Biochemist: The target is an SCP-2 sterol transfer family protein from Actinomycetes. Where does the 86-residue minibinder sit on it?

Target: MSTDGSWQLDIESPLGKQSLWVELTEEGEKLIGKARANGQVIDPDIIDGEMVGDVAAWKIKCRKPVPLTMKITVTVNGDTMTGKAKPGMFGTFPVTGRRV

Starting binder: SEKERLIREFRRELRKLYKILAEYGPEADEDEVYEIFKKLFRILAKLKGLPYEPNDENEEDESDLYRTFLYDANQLERAIEEVANQ

This is the structural model for those sequences.
């Protein structure tokens, strides 16, 4: 409900800024949705989406340029999201998001 | 300068990484490789004024880690060269 809708997330890593667009729908304690990213080919269906209170978490499978799984965990506050992204194995980086 | 020192440290660790990957290929010790990548990301984040938080656990079940390591090493190399040219 408060998480339902379209969001743009920006991830700040030392390798550059990554933008992610995601459409989320809450179904109980689960999140389902679809995502797209610039500069990467990803599976559009998000994986393992869940809500616990105001905290939303999900994963995205990236296919190109290399296969990796990105885990995203954010706190939702109205029209903003703040949290962390784990793109692959080497670090956790800040994420900010806004409803679009 | 501190910037020049950090760039030299980064390049030293990157050469070490490439040597490990070239010598061992897919048989490279993942823990050793991960520790070098953490150093590289920490240095690059410091040079860019960004936070860096290493992962507490590695739960990635990835079947093509060698190709991923090579790609990430190349991306880090491109990034440090960009910083060095600023």
């Amino acid at each position: 409900m408060s998480t339902d809708g379209s969001w743009q997330l920006d991830i700040e890593s030392p390798l550059g800024k990554q933008s992610l667009w995601v459409e989320l729908t809450e179904e109980g304690e689960k999140l389902i949705g679809k995502a797209r990213a610039n500069g990467q080919v990803i599976d559009p269906d998000i994986i393992d989406g869940e809500m616990v209170g105001d905290v939303a978490a999900w994963k995205i499978k990236c296919r190109k340029p290399v296969p990796l799984t990105m885990k995203i965990t954010v706190t939702v506050n109205g029209d903003t999201m703040t949290g962390k992204a784990k793109p692959g194995m080497f670090g956790t980086f800040p994420v900010t998001g806004r409803r679009v | 300068s501190e910037k020049e020192r950090l760039i030299r440290e980064f390049r030293r660790e990157l050469r070490k990484l490439y040597k490990i990957l070239a010598e061992y290929g897919p048989e490279a010790d993942e823990d050793e490789v991960y520790e070098i990548f953490k150093k590289l990301f920490r240095i690059l984040a410091k040079l860019k004024g960004l936070p860096y938080e290493p992962n507490d656990e590695n739960e990635e079940d990835e079947s093509d880690l060698y190709r991923t390591f090579l790609y990430d090493a190349n991306q880090l190399e491109r990034a440090i060269e960009e910083v060095a040219n600023q």

Structural biologist: Mainly on hydrophobic target loops bearing Pro14 and Leu15, Pro65 to Pro67, and Met89 and Phe90, beside strands carrying several lysines. All structures and effects on binding here are a prediction model's guesses, presumably reasonable but not measured.

Biochemist: The first step makes Tyr52Asn and Glu53Leu, in the loop between binder helices 2 and 3. What happens?

Structural biologist: Tyr52 hydrogen-bonds to the target's Phe90 backbone and rests on Gly91 and Phe93; Glu53 forms a salt bridge with target Lys84 and pairs backbones with Thr92. By the model, the variant is far less likely to bind. It has no reliable placement, and the two effects cannot be separated.

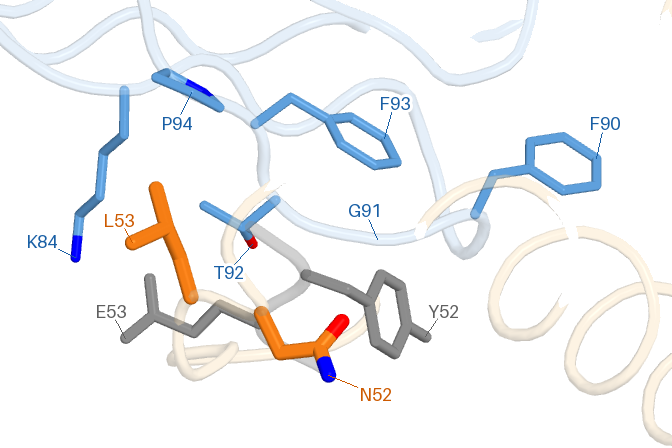
Tyr52Asn and Glu53Leu near target Lys84 and Phe90 to Pro94, with old side chains gray, new ones orange and target residues blue. Only one of the repeated predictions is pictured each time, with dashes for its possible hydrogen bonds; the text counts only contacts that most of the models share.

Biochemist: What about Glu62Phe, further along that loop?

Structural biologist: Glu62 only grazes target Pro67 and Leu68. Binding is predicted to be less likely than for the parent sequence. No clear arrangement emerges, and such light contacts do not explain why.

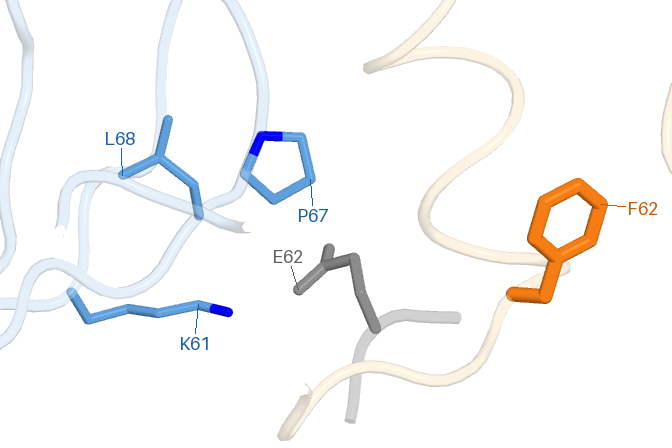
Glu62Phe overlaid on the parent's pose, near target Lys61, Pro67 and Leu68.

Biochemist: And Tyr34Leu in helix 2, with Gln75Trp in helix 3?

Structural biologist: Tyr34 lies against target Met89 and Phe90, and Gln75 against target Leu15. The model finds this pair far less likely to bind and cannot place it reliably. Lost aromatic packing or crowding by tryptophan could be responsible.

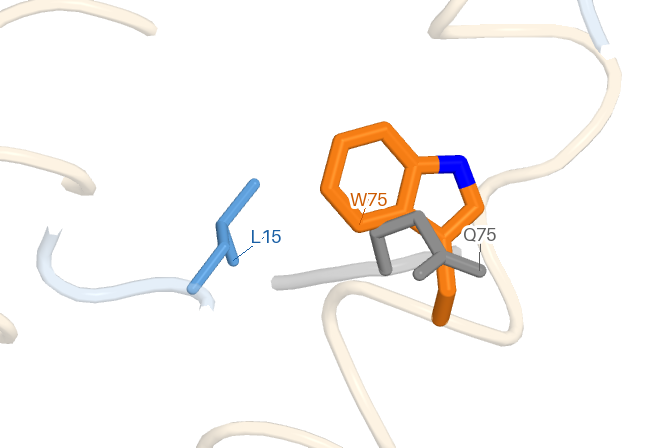
Gln75Trp overlaid on the parent's pose, beside target Leu15.

Biochemist: How about Phe37Tyr in helix 2, with Ala79Leu in helix 3?

Structural biologist: Phe37 meets target Phe90, while Ala79 brushes target Leu15. Binding becomes far less likely, by the model, with no convincing complex. Both substitutions add bulk, perhaps where there is little room.

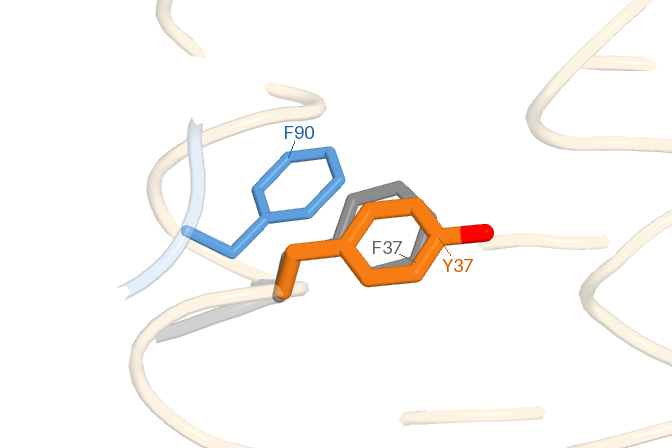
Phe37Tyr overlaid on the parent's pose, beside target Phe90.

Biochemist: What follows from Leu50Ser in the loop and Tyr71Ser in helix 3?

Structural biologist: Leu50 skims target Glu12, Ser13 and Pro14, and Tyr71 covers target Pro65 and Val66. The design is predicted to be far less likely to bind. Its position is uncertain; small polar serines plausibly give up useful hydrophobic surface.

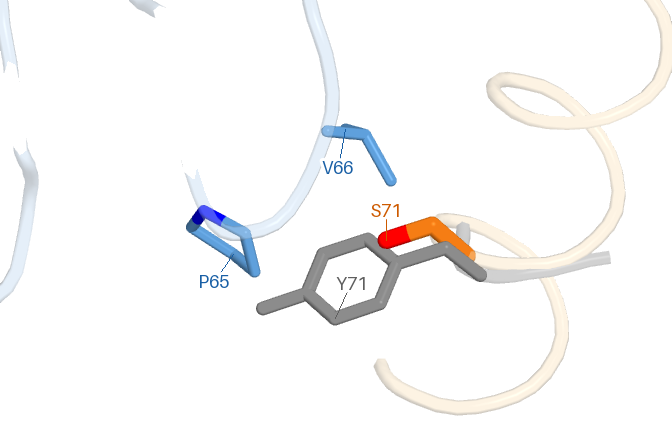
Tyr71Ser overlaid on the parent's pose, near target Pro65 and Val66.

Biochemist: And Phe69Arg, in helix 3?

Structural biologist: Phe69 nestles against target Met89 and Phe90. With arginine, the model makes binding far less likely and settles on no pose. A charge is probably costly in this hydrophobic cluster.

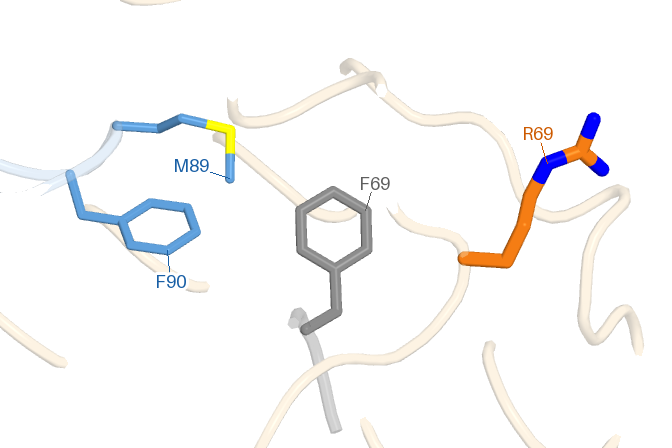
Phe69Arg overlaid on the parent's pose, near target Met89 and Phe90.

Biochemist: What does Glu53Asp do?

Structural biologist: Glu53 holds target Lys84 through its side chain and target Thr92 through its backbone. The variant is far less likely to bind, by the model, and lacks a dependable pose. Aspartate keeps the charge but is one carbon shorter, suggesting that reach matters.

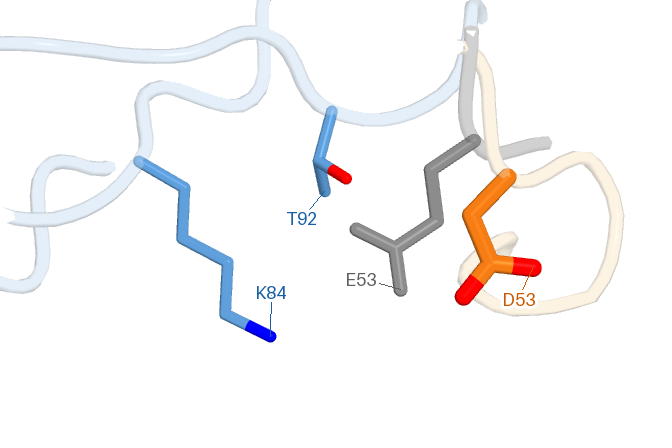
Glu53Asp with target Lys84 and Thr92.

Biochemist: And Ala79Leu by itself?

Structural biologist: Ala79 sits just within reach of target Leu15. Leucine alone makes binding far less likely in the prediction, with no trustworthy placement. The position may need a small residue, and the earlier pairing therefore says little about Phe37Tyr.

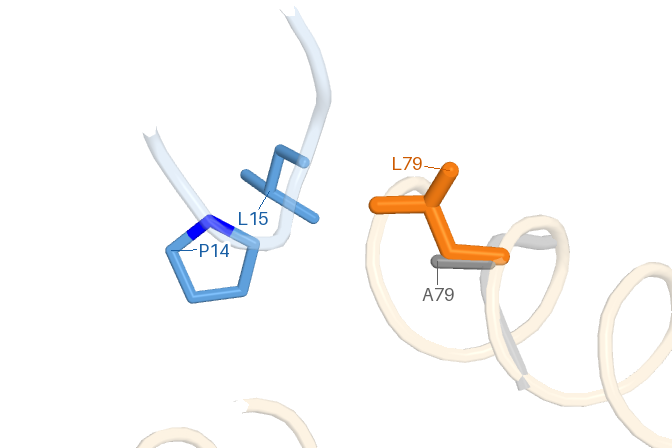
Ala79Leu overlaid on the parent's pose, near target Pro14 and Leu15.

Biochemist: What about Leu50Met in the loop, with Leu65Met in helix 3?

Structural biologist: Leu50 hardly reaches target Glu12, Ser13 and Pro14, while Leu65 leans on target Met89. This design is more likely to bind, by the model, and becomes the parent sequence. Met50 settles against those three target residues, Met65 has no steady target partner, and binder Thr68 gains contact with target Val66. Methionine's flexible reach at position 50 may help, though neither substitution is isolated.

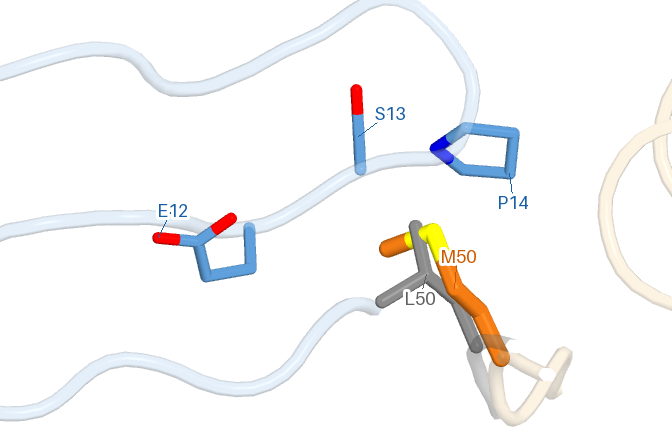
Leu50Met with target Glu12, Ser13 and Pro14.

Biochemist: From that parent, what do Met50Ile and Asn55Tyr do in the loop?

Structural biologist: Met50 has the contacts just described. Asn55 touches target Lys86, Met89 and Gly91, and hydrogen-bonds to the target's Gly88, Met89 and Thr92 backbones and Thr92 side chain. The prediction is that binding becomes far less likely. No firm pose results; tyrosine may disrupt that network, or branched isoleucine may fit poorly.

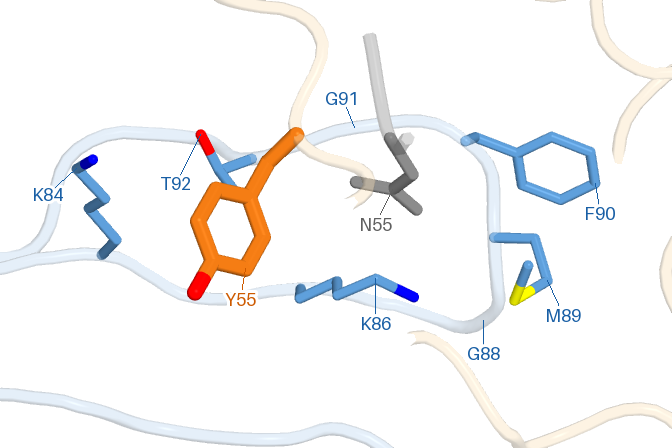
Asn55Tyr with target Lys84, Lys86 and Gly88 to Thr92.

Biochemist: And Lys48Tyr in helix 2, with Tyr52Phe?

Structural biologist: Lys48 touches target Pro14 and hydrogen-bonds to its backbone; Tyr52 does likewise with target Phe90. By the model, the pair is far less likely to bind, with its placement unresolved. Losing either side chain's bond to the target backbone could matter.

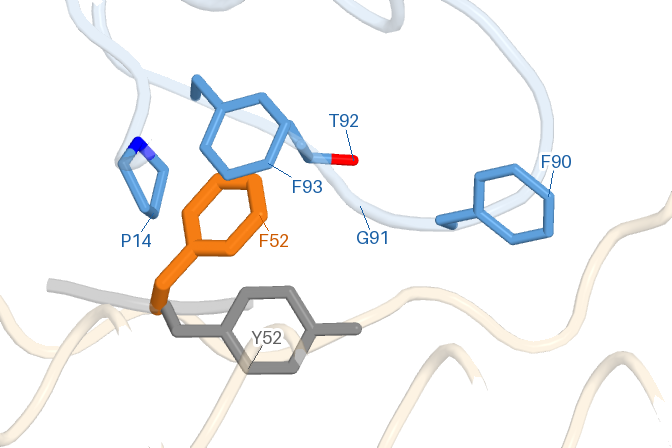
Tyr52Phe overlaid on the parent's pose, near target Pro14 and Phe90 to Phe93.

Biochemist: How does Phe37Leu fare?

Structural biologist: Phe37 sets its ring against target Phe90. The model judges the leucine version far less likely to bind and offers no reliable complex. Hydrophobicity alone seems insufficient, so the ring's shape probably counts.

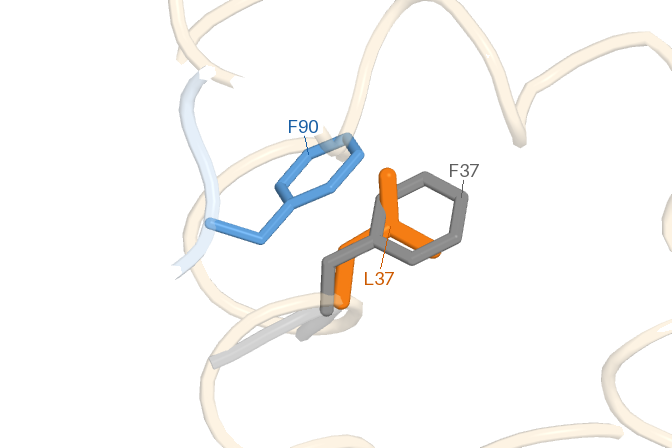
Phe37Leu overlaid on the parent's pose, beside target Phe90.

Biochemist: What of Pro51Ile in the loop and Arg67Ser in helix 3?

Structural biologist: In this parent, Pro51 has no consistent target contact and Arg67 only grazes target Val66. Binding is far less likely, by the model. The replacements behave much the same, but binder Glu62 loses target Pro67, and binder Thr68 loses target Val66. The effect may be indirect, perhaps through loop shape.

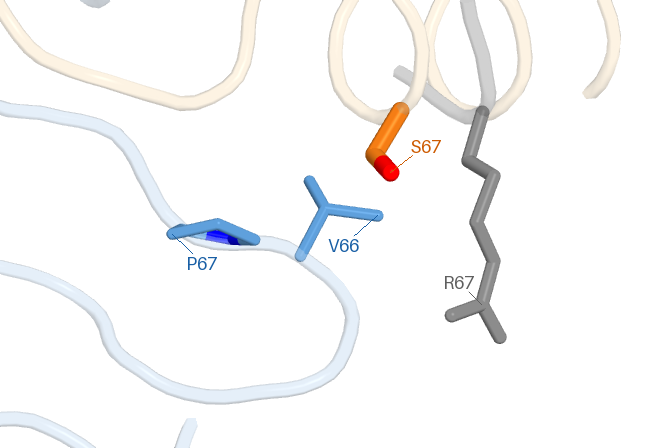
Arg67Ser with target Val66 and Pro67.

Biochemist: And Glu53Lys with Glu62Val?

Structural biologist: Glu53 engages target Lys84 and Thr92, and Glu62 now rests on target Pro67. This step leaves the design far less likely to bind in the model, without a clear pose. Lysine could repel target Lys84, although valine may contribute too.

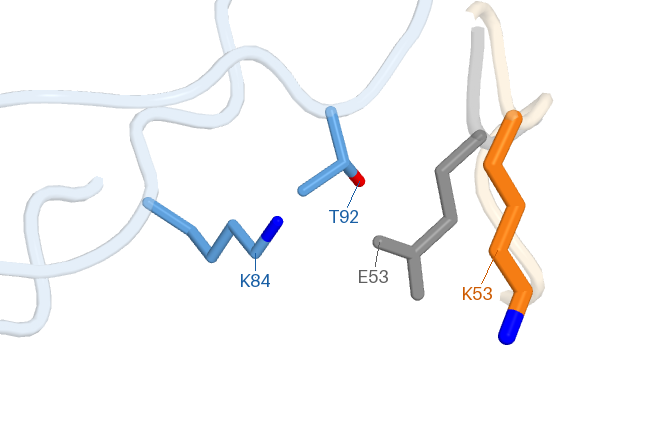
Glu53Lys with target Lys84 and Thr92.

Biochemist: What about Phe37Trp, with Glu57Tyr in the loop?

Structural biologist: Phe37 contacts target Phe90, and Glu57 lightly touches target Lys86. The model calls binding far less likely. Trp37 still meets target Phe90, while Tyr57 finds no lasting partner. Binder Phe69 gains target Met89, but binder Tyr34 loses target Phe90, so the larger ring may disturb its neighbors; Tyr57's share is unknown.

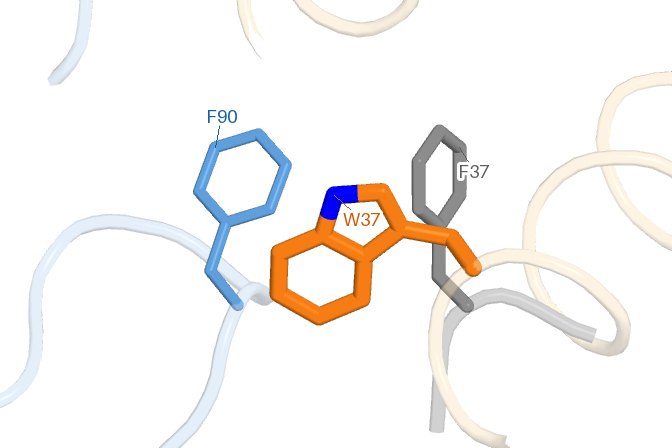
Phe37Trp with target Phe90.

Biochemist: And Asp72Met, in helix 3?

Structural biologist: Asp72 lies against target Phe90. By the model, this variant is far more likely to bind, and it becomes the parent sequence. Met72 meets the same ring, probably a better partner for it than a carboxylate that must shed water. Binder Glu57 and Glu59 gain salt bridges to target Lys86 and Lys59, respectively, and binder Pro54's backbone bonds to target Thr92. Meanwhile, binder Asn55 loses its bonds to that threonine, and Met50 leaves target Glu12.

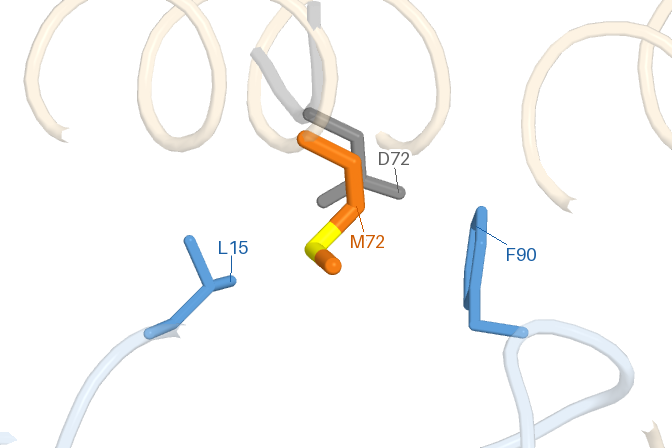
Asp72Met with target Leu15 and Phe90.

Biochemist: What do the loop substitutions Glu57Pro and Asn58Leu do to that parent?

Structural biologist: Glu57 pairs with target Lys86, and Asn58 touches target Met89. The design is predicted to be less likely to bind. Neither replacement holds a target contact, and packing shifts: binder Phe37 and Phe69 gain target Met89, while binder Tyr34 loses target Phe90. The missing salt bridge or a reshaped loop could explain it.

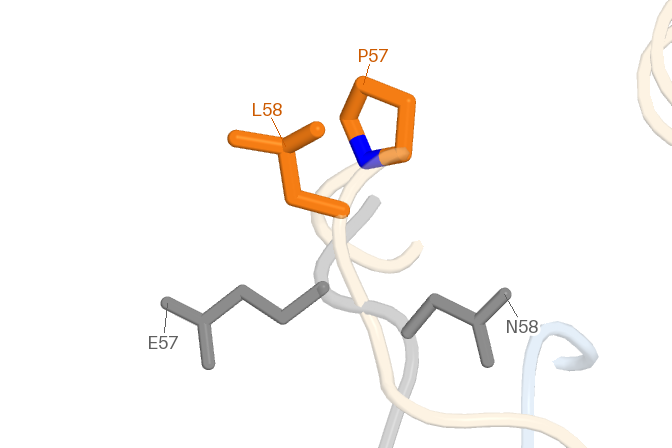
Glu57Pro and Asn58Leu, with the old binder overlaid on the new pose and no target residue close enough to draw.

Biochemist: And Glu53His with Glu59Tyr, also in the loop?

Structural biologist: Glu53 engages target Lys84 and Thr92, while Glu59 forms salt bridges with target Lys59 and Lys71. Binding is less likely, according to the model. His53 keeps only the backbone bond to target Thr92, and Tyr59 lies on target Gly88 and Met89. That packing apparently does not repay the lost charge pairs.

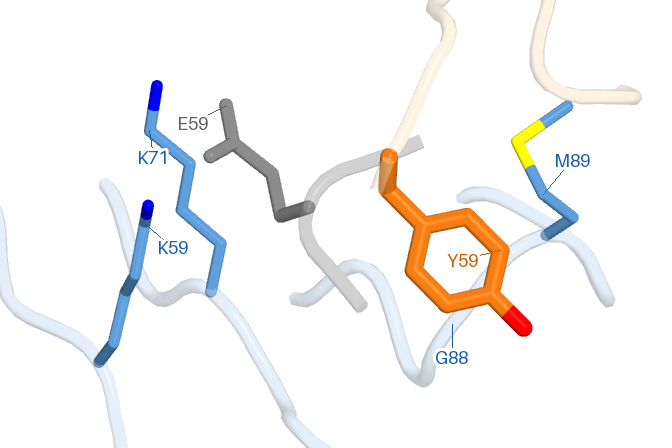
Glu59Tyr with target Lys59, Lys71, Gly88 and Met89.

Biochemist: What does Glu53His do alone?

Structural biologist: Glu53 again starts with target Lys84 and Thr92 as partners. The model finds the variant less likely to bind. The backbone bond survives and binder Asn55 regains its bonds to target Thr92, but the Lys84 salt bridge goes, as does binder Glu57's to target Lys86. With the other replacements here, this suggests a need for both negative charge and length.

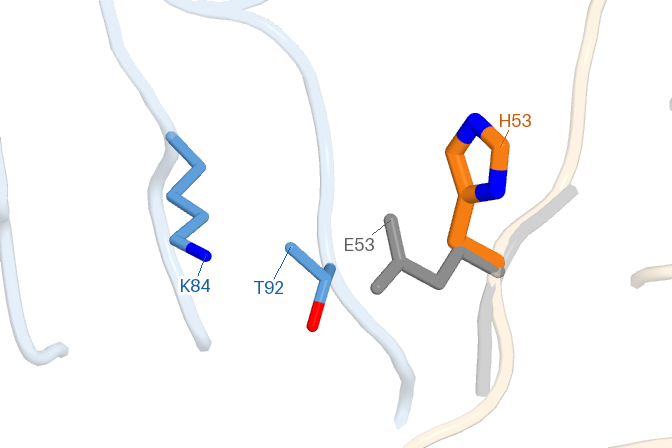
Glu53His with target Lys84 and Thr92.

Biochemist: Which design comes out best overall?

Structural biologist: The one carrying Leu50Met, Leu65Met and Asp72Met. By the model, it is far more likely to bind than the start, and its interface is confidently predicted.

Final binder: SEKERLIREFRRELRKLYKILAEYGPEADEDEVYEIFKKLFRILAKLKGMPYEPNDENEEDESDMYRTFLYMANQLERAIEEVANQ

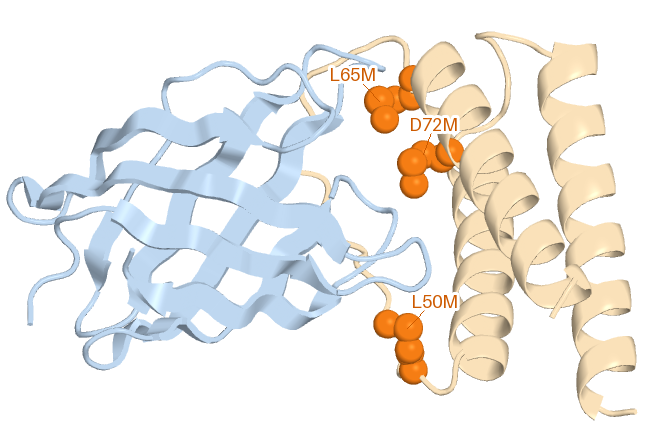
The whole final complex, target pale blue and binder pale orange, with Leu50Met, Leu65Met and Asp72Met as orange spheres.

Biochemist: So what does this target want from a binder?

Structural biologist: The predictions favor a hydrophobic cradle for target Phe90, built from binder aromatics Tyr34, Phe37, Phe41 and Phe69 together with Met72. Binder Phe41, Leu44, Ala45, Met50 and Leu76 cover the target's Pro14 and Leu15 loop, while binder Tyr71 covers target Pro65 and Val66.

Around these, they favor hydrogen bonds to the target backbone from binder Lys48, Tyr52 and Asn55, and an acidic binder loop: Glu53 for target Lys84, Glu57 for target Lys86, Glu59 for target Lys59 and Lys71, and Glu60 to Glu62 for target Lys61. They argue against charge facing target Phe90, leucine at binder position 37 or 79, and shortening Glu53 or removing the loop's negative charges. Preferences drawn only from paired substitutions or unchanged contacts remain less certain.